The starting design is a 66-residue minibinder that lays two helices and their connecting loop against proteasome assembly chaperone 3 from Euthyneura.

Target: MAAPSDSSSRRSIVPYKQAADEVLGHHTEVVVNKFEDHLFVIVTQYMKIGTVVEVRRELISDEVQGDIPEFSTKVLLGKDEPITHVVAKKIVTEINPPIPVILTLALKDTSLETAEAVIRLIKLCL

Starting binder: EELFYITLRRLLRDYLENPDYTDEGLQRVVYILLRGRGKSDEEIARIFREVQRSIGAALDFLLSQQ

Computed backbone of the complex, before any changes:
């Protein structure tokens, strides 16, 4: 498991953290940029941006259990496929951030094990 | 600066290779990235206007300033 690293520019102070690991034989990179009003999270297994998904929190009121977080997803760029929304929702639900996420997904494998590894890498960069 | 330009370079590569990369979608993502670097809406509009509305040319222009 790779440790996160920080980097920032002298003139544009937007610090980011990154982590990488081998997941099911695929080199997997995660980068988290914390902007003022959203997180910009890059996930790639082949050094491309891939599909870009906007994920926003919505709260669903339940009379028994109260507010339950639910996330809506919108593909901004790339192919809009059902699996993309499923993977994006799983990742961001587990992160549960207080602000929207712009998530880029370039995955060779969309298995549960890959999603769980990606979640772990993102959490290291929070 | 390195991550921003790496991201732009990867976006351009995807744009050239991926038919699902629409000009409108790419412009929105590049806009988001430029806002993240502190550019105002006016500065971003100026950049897109100068490169004659081609998002590919806008990315080339931005990458040339590295």
């Amino acid at each position: 498991m790779a440790a996160p690293s920080d980097s920032s520019s002298r003139r544009s102070i937007v610090p980011y953290k990154q982590a990488a690991d081998e997941v099911l034989g695929h080199h997997t990179e995660v980068v988290v940029n914390k902007f003022e009003d959203h997180l910009f999270v890059i996930v790639t297994q082949y050094m491309k941006i891939g599909t870009v998904v906007e994920v926003r929190r919505e709260l669903i009121s339940d009379e028994v259990q109260g507010d339950i977080p639910e996330f809506s997803t919108k593909v901004l760029l790339g192919k809009d496929e059902p699996i993309t929304h499923v993977v994006a929702k799983k990742i961001v639900t587990e992160i549960n951030p207080p602000i929207p996420v712009i998530l880029t997904l370039a995955l060779k494998d969309t298995s549960l094990e890959t999603a769980e590894a990606v979640i772990r890498l993102i959490k290291l960069c929070l | 600066e390195e991550l921003f330009y790496i991201t732009l370079r990867r976006l351009l590569r995807d744009y050239l290779e991926n038919p699902d990369y629409t000009d409108e979608g790419l412009q929105r993502v590049v806009y988001i990235l430029l806002r993240g670097r502190g550019k105002s809406d006016e500065e971003i509009a100026r950049i897109f206007r100068e490169v004659q509305r081609s998002i590919g040319a806008a990315l080339d222009f931005l990458l040339s300033q590295q």

The binder's first helix runs along the target's Met47–Gly50 loop, with Leu3 reaching Tyr16 and Val31. Asp20 and Tyr21, in the connecting loop, sit by target Gly78. The second helix covers the target's strand residues Phe40, Val52, Leu76, Leu77 and Ile102.

All structures and outcomes here are computed, and none has been confirmed by experiment. Each variant is compared with the parent sequence, the best design up to that point.

## Variant 1

Q: Is L26I/L33S something I'd regret ordering?

A: Probably; predicted binding gets much worse. In the parent's second helix, Leu26 rests on target Leu77 and Leu33 on target Phe40. The variant cannot be placed reliably. Serine may expose Phe40, and isoleucine may fit poorly, but the two effects cannot be separated.

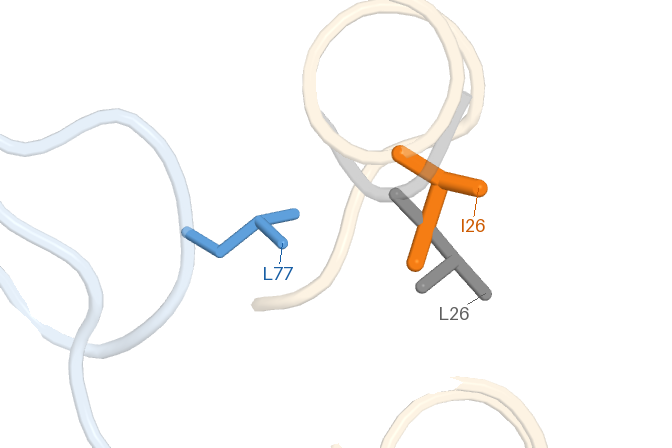
L26I beside target Leu77, with the old side chain gray, the new one orange and target residues blue. Here and below, any dashes link polar atoms that lie close in one sampled model; the text follows the consensus of the predictions, so the two can differ.

## Variant 2

Q: Does R37V hurt or help binding?

A: It hurts, in the prediction. Arg37, in the second helix, has no consistent target partner, and valine only grazes target Val14. Elsewhere, binder Val29 and Ile32 gain contacts with target Leu76 and His38, while binder Arg13 loses target Lys48. These shifts do not clearly explain the decline.

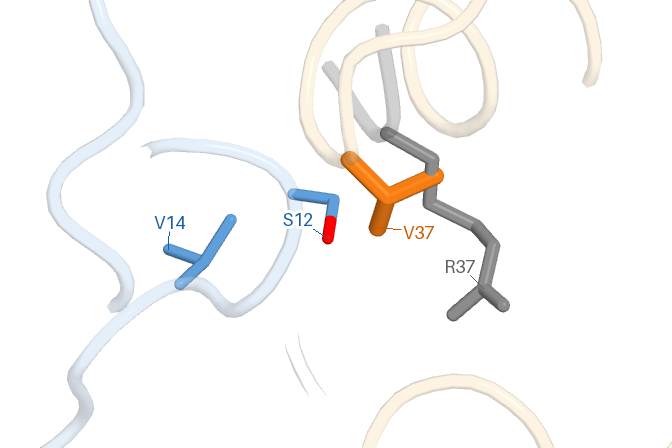
R37V with target Ser12 and Val14.

## Variant 3

Q: I need a binder at least as good as the parent sequence. Does L16Q clear that bar?

A: Yes, and it is predicted to surpass it. Neither side chain at this first-helix position holds a target contact, so the interface offers no explanation. A polar residue may simply suit the site better. L16Q is carried forward.

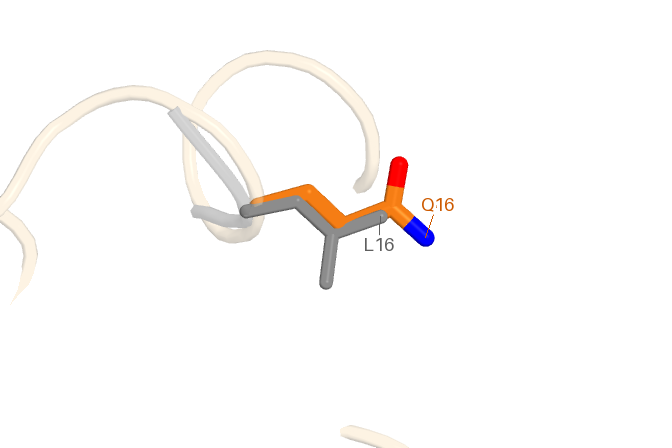
L16Q, with no target residue near enough to draw.

## Variant 4

Q: Hypothetically, would R37I make binding worse or better?

A: Far worse, as modelled. Arg37 now brushes target Ser12, whereas isoleucine brushes Val14, and binder Arg10 loses its packing against target Met47. Like valine, isoleucine is uncharged and branches near the backbone, so lost charge or a less favorable helix could underlie both declines.

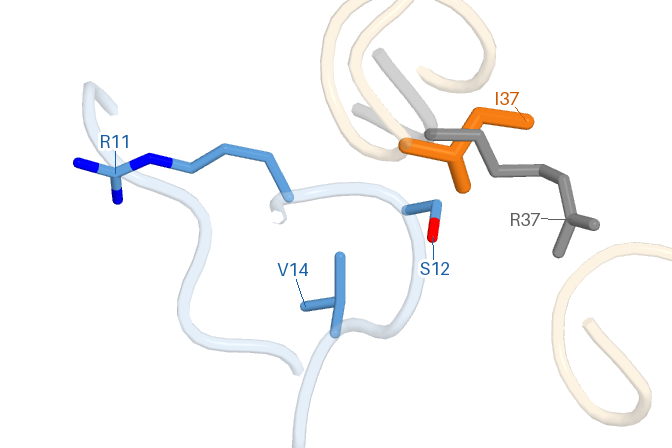
R37I with target Arg11, Ser12 and Val14.

## Variant 5

Q: Before I put E2Q/L33M on the order sheet, does it hurt binding?

A: Yes, predicted binding suffers. Binder Glu2 loses a faint contact with target Arg10 on becoming glutamine. Met33 still meets target Phe40, and binder Val29 gains target Leu76. Either the missing charge or methionine's greater flexibility could be responsible.

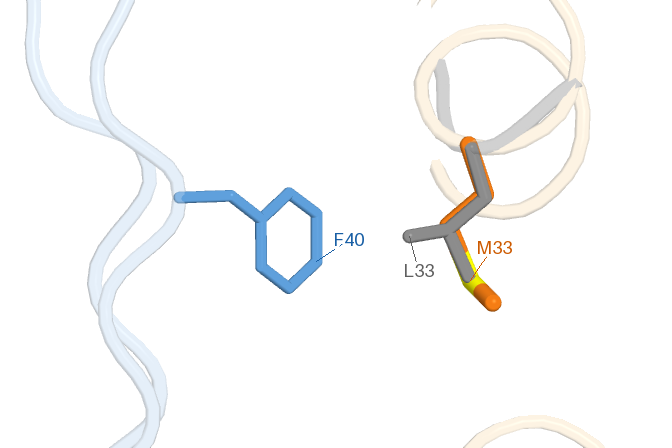
L33M beside target Phe40.

## Variant 6

Q: Would I regret ordering D14E/R28N?

A: Not really; computed binding is about the same. Like Asp14, binder Glu14 lies against target Lys48 and hydrogen-bonds to the backbone of Ile49 and Gly50, and it adds packing against Ile49. Asn28 removes a positive charge near target Lys74 but gives up contact with Leu76. Gains and losses may cancel, and the parent stays.

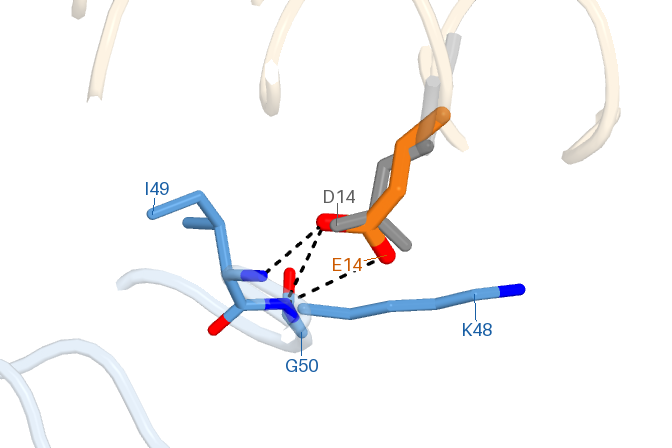
D14E with target Lys48, Ile49 and Gly50.

## Variant 7

Q: Does L33Y help or hurt binding?

A: Neither, by the prediction. Tyrosine keeps target Phe40 and also reaches Phe35, as does binder Arg37. Binder Arg10 gains target Lys48, while Arg28 loses target Leu76. A ring seems to fit this aromatic patch without net benefit, and Leu33 is retained.

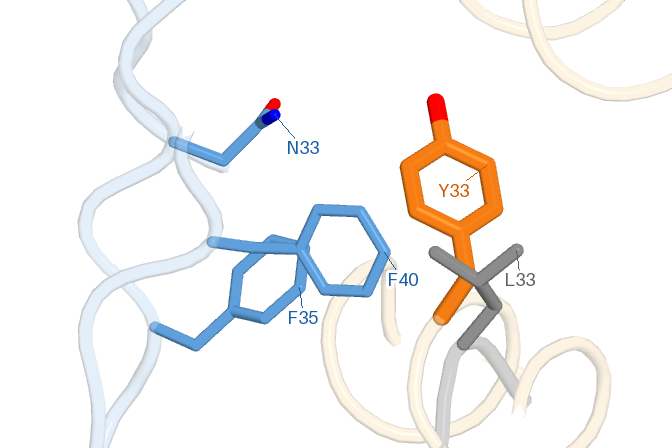
L33Y with target Asn33, Phe35 and Phe40.

## Variant 8

Q: Does G25W at least match the parent sequence?

A: No, it is predicted to fall far short. Binder Gly25, in the second helix, lightly touches target Leu76 and Leu77. With tryptophan, no dependable binding arrangement emerges. Glycine probably lets the helix approach closely, leaving no room for a large ring.

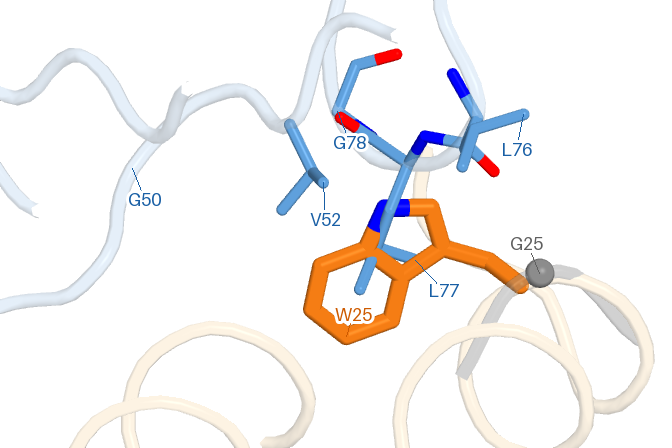
G25W laid onto the parent's pose, with target Gly50, Val52, Leu76, Leu77 and Gly78.

## Variant 9

Q: Suppose I make Y21V/L33W. Is binding better or worse?

A: Much worse in the model, which finds no trustworthy placement. Binder Tyr21 normally hydrogen-bonds to the target's Gly50 backbone and nestles against Gly50, Leu77 and Gly78. Valine lacks both its reach and its hydroxyl. Tryptophan could also crowd target Phe40, so neither replacement takes sole blame.

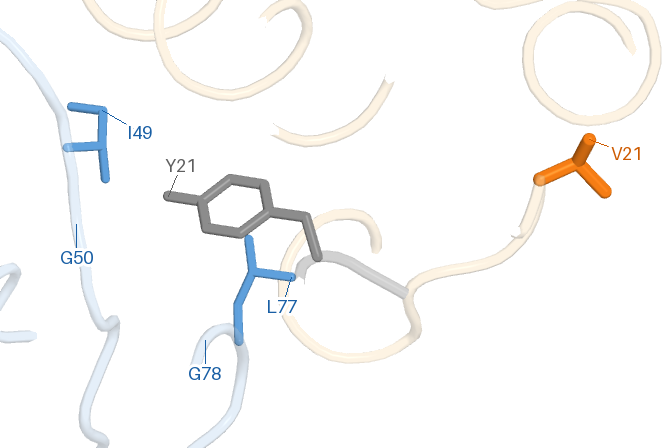
Y21V laid onto the parent's pose, with target Ile49, Gly50, Leu77 and Gly78.

## Variant 10

Q: Before I order E17D, does it hurt binding?

A: No, it is predicted to be essentially neutral. Both acids form a salt bridge from the first helix to target Lys48, whose flexible side chain can presumably accommodate either length. The parent keeps Glu17.

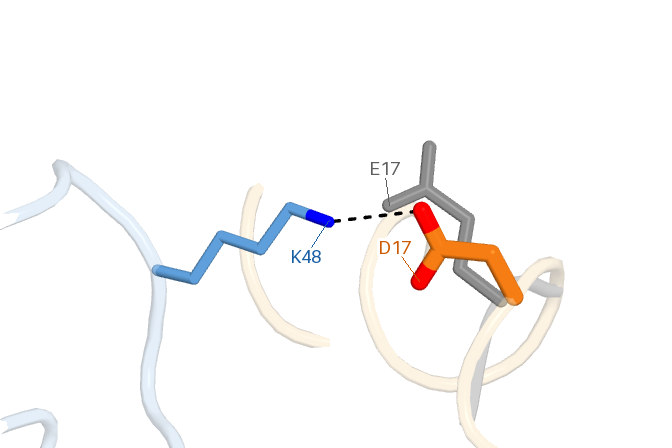
E17D beside target Lys48.

## Variant 11

Q: Is D14E/S54D an order I'd regret?

A: No, it improves predicted binding. Glu14 again keeps the hydrogen bonds to target Ile49 and Gly50 and adds packing against Ile49. Binder Asp20 gains a backbone-to-backbone hydrogen bond with target Gly78. Binder position 54, in a loop, has no lasting target contact before or after. Since D14E also appeared in a neutral pair and neither replacement is tested alone, the credit goes to the combination. Both are carried forward.

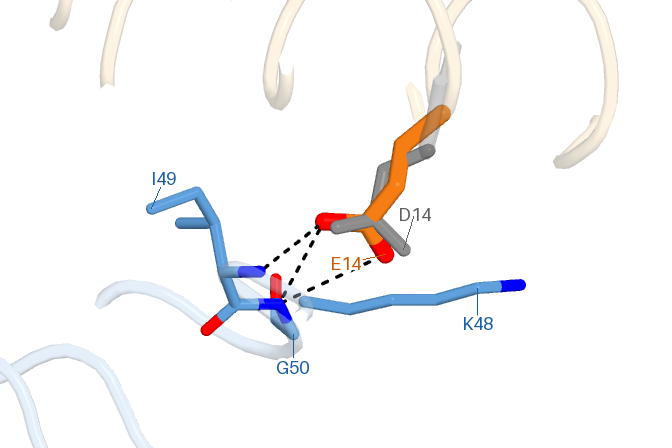
D14E with target Lys48, Ile49 and Gly50.

## Variant 12

Q: Say whether E14L hurts or helps binding.

A: It hurts badly in the prediction, leaving the binder's placement uncertain. Leucine has no side-chain oxygens to replace Glu14's hydrogen bonds with the target's Ile49 and Gly50 backbone. This single replacement suggests that the loop needs a polar partner and that hydrophobic bulk is no substitute.

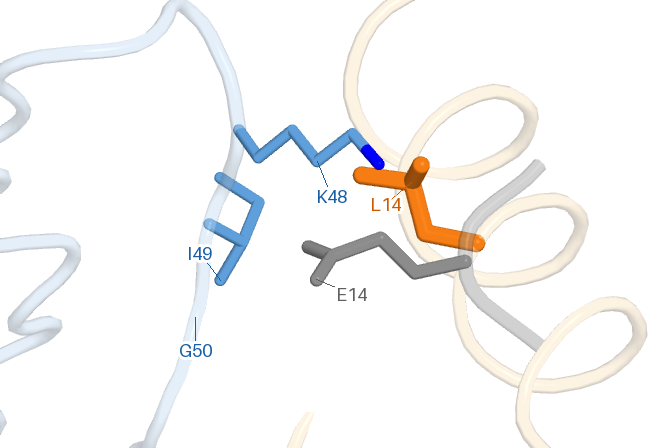
E14L laid onto the parent's pose, with target Lys48, Ile49 and Gly50.

## Variant 13

Q: I need to equal or beat the parent sequence. Does R10E/L11F qualify?

A: No, its computed binding falls far short. Binder position 10 keeps target Ile49 but loses its packing and backbone hydrogen bond with Met47. Phe11 reaches beyond Ile49 to target Phe40, Val52 and Leu77. Binder Arg28 gains a salt bridge with target Glu54 but nears the like-charged Arg56, and binder Val29 gains target Leu76.

Meanwhile, binder Glu14 loses Lys48 and Ile49, including one hydrogen bond. The added contacts apparently cannot offset a looser hold on the loop, whichever replacement causes it.

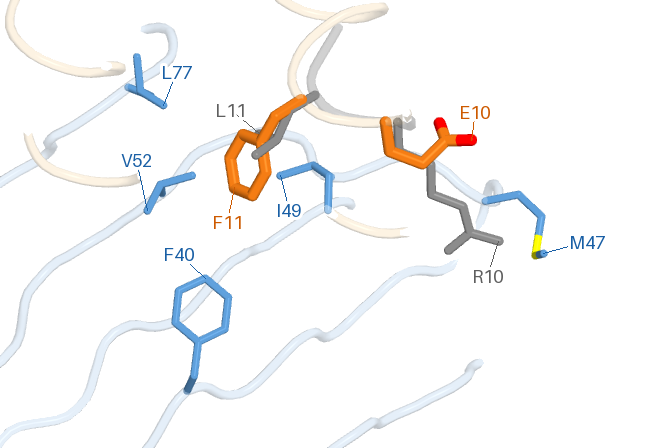
R10E/L11F with target Phe40, Met47, Ile49, Val52 and Leu77.

## Variant 14

Q: In theory, would G36A make binding worse or better?

A: Neither, as modelled. Alanine's methyl group firms up a marginal contact from the second helix to target Phe35, and binder Leu3 gains target Asn33. However, binder Asp20 loses its hydrogen bond to Gly78, and Ile32 loses Phe40. The trade appears even, and Gly36 stays.

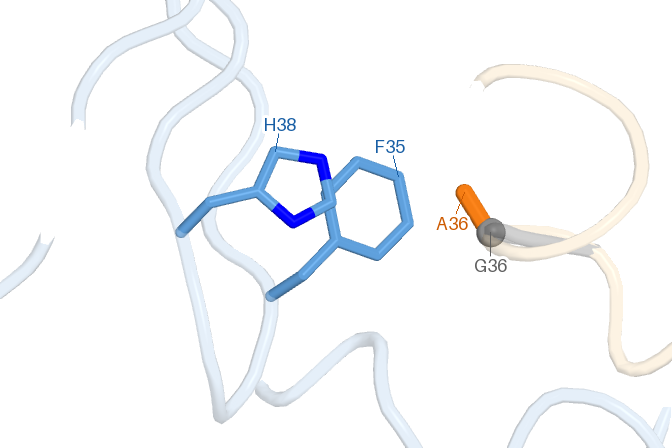
G36A with target Phe35 and His38, the old binder laid onto the new pose.

## Variant 15

Q: Before R13Y/E14K goes on the order sheet, does it hurt binding?

A: Yes, predicted binding suffers greatly, and no credible docked arrangement remains. Binder Arg13 has no regular target contact in this parent, while Glu14 grips the target's loop. Lysine cannot accept those backbone hydrogen bonds and brings positive charge near target Lys48. That reading agrees with E14L, although Tyr13 may contribute.

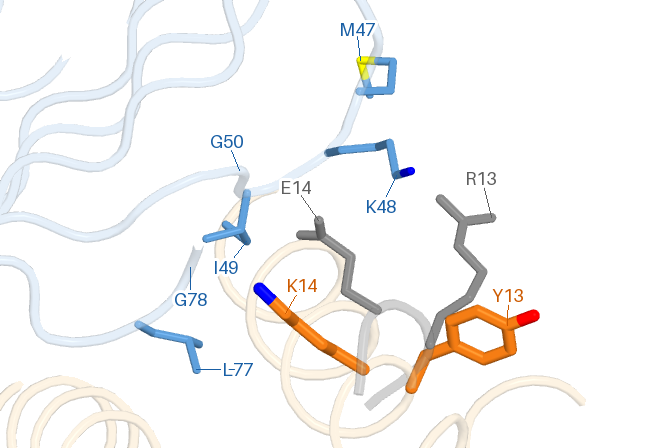
R13Y/E14K laid onto the parent's pose, with target Met47, Lys48, Ile49, Gly50, Leu77 and Gly78.

## Variant 16

Q: Would ordering L3R be cause for regret?

A: Not really; predicted binding is essentially unchanged. Arginine preserves Leu3's contacts with target Tyr16 and Val31, probably through its hydrocarbon stem, and adds a hydrogen bond to target Gln18. That brings no clear gain, so Leu3 remains.

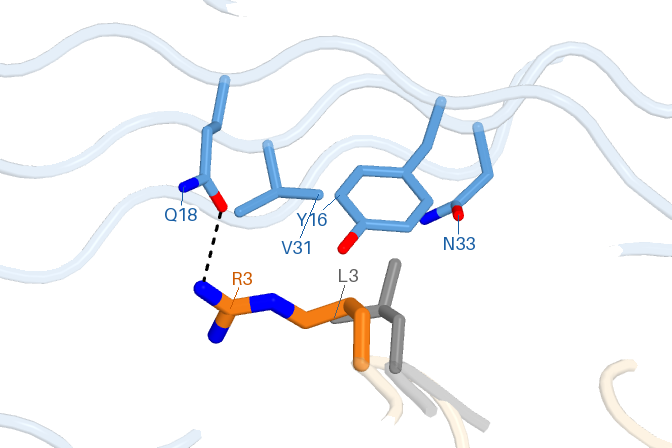
L3R with target Tyr16, Gln18, Val31 and Asn33.

## The resulting design

The best design carries D14E/L16Q/S54D. It is predicted to bind far better than the start, with a confidently modelled interface.

Final binder: EELFYITLRRLLREYQENPDYTDEGLQRVVYILLRGRGKSDEEIARIFREVQRDIGAALDFLLSQQ

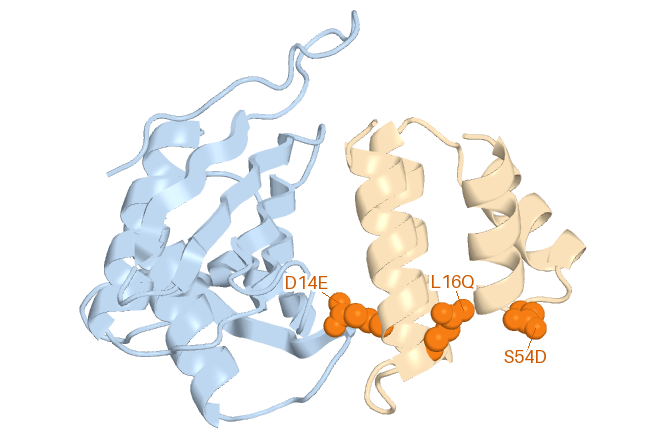
The final complex, with the target pale blue, the binder pale orange and side chains that differ from the start as orange spheres.

## What this target wants

The predictions favor a polar grip on the target's Met47–Gly50 loop. That means an acid at binder position 14 for the Ile49 and Gly50 backbone, and either acid at 17 for Lys48. They also support keeping Arg10 and Tyr21 as hydrogen-bond partners for Met47 and Gly50, though each is changed only in a pair.

Over the target's strands, the favored design presents hydrophobic side chains: Leu26 and Val29 against Leu77, and Ile32 and Leu33 against Phe40. Position 33 tolerates tyrosine, 36 alanine and 3 arginine. Away from direct contact, the predictions favor Gln16, along with Asp54 in combination with Glu14.

They disfavor leucine and probably lysine at 14, a bulky ring at 25, and valine or isoleucine at 37. Extra contacts alone do not ensure better predicted binding, especially when the hold on the loop weakens.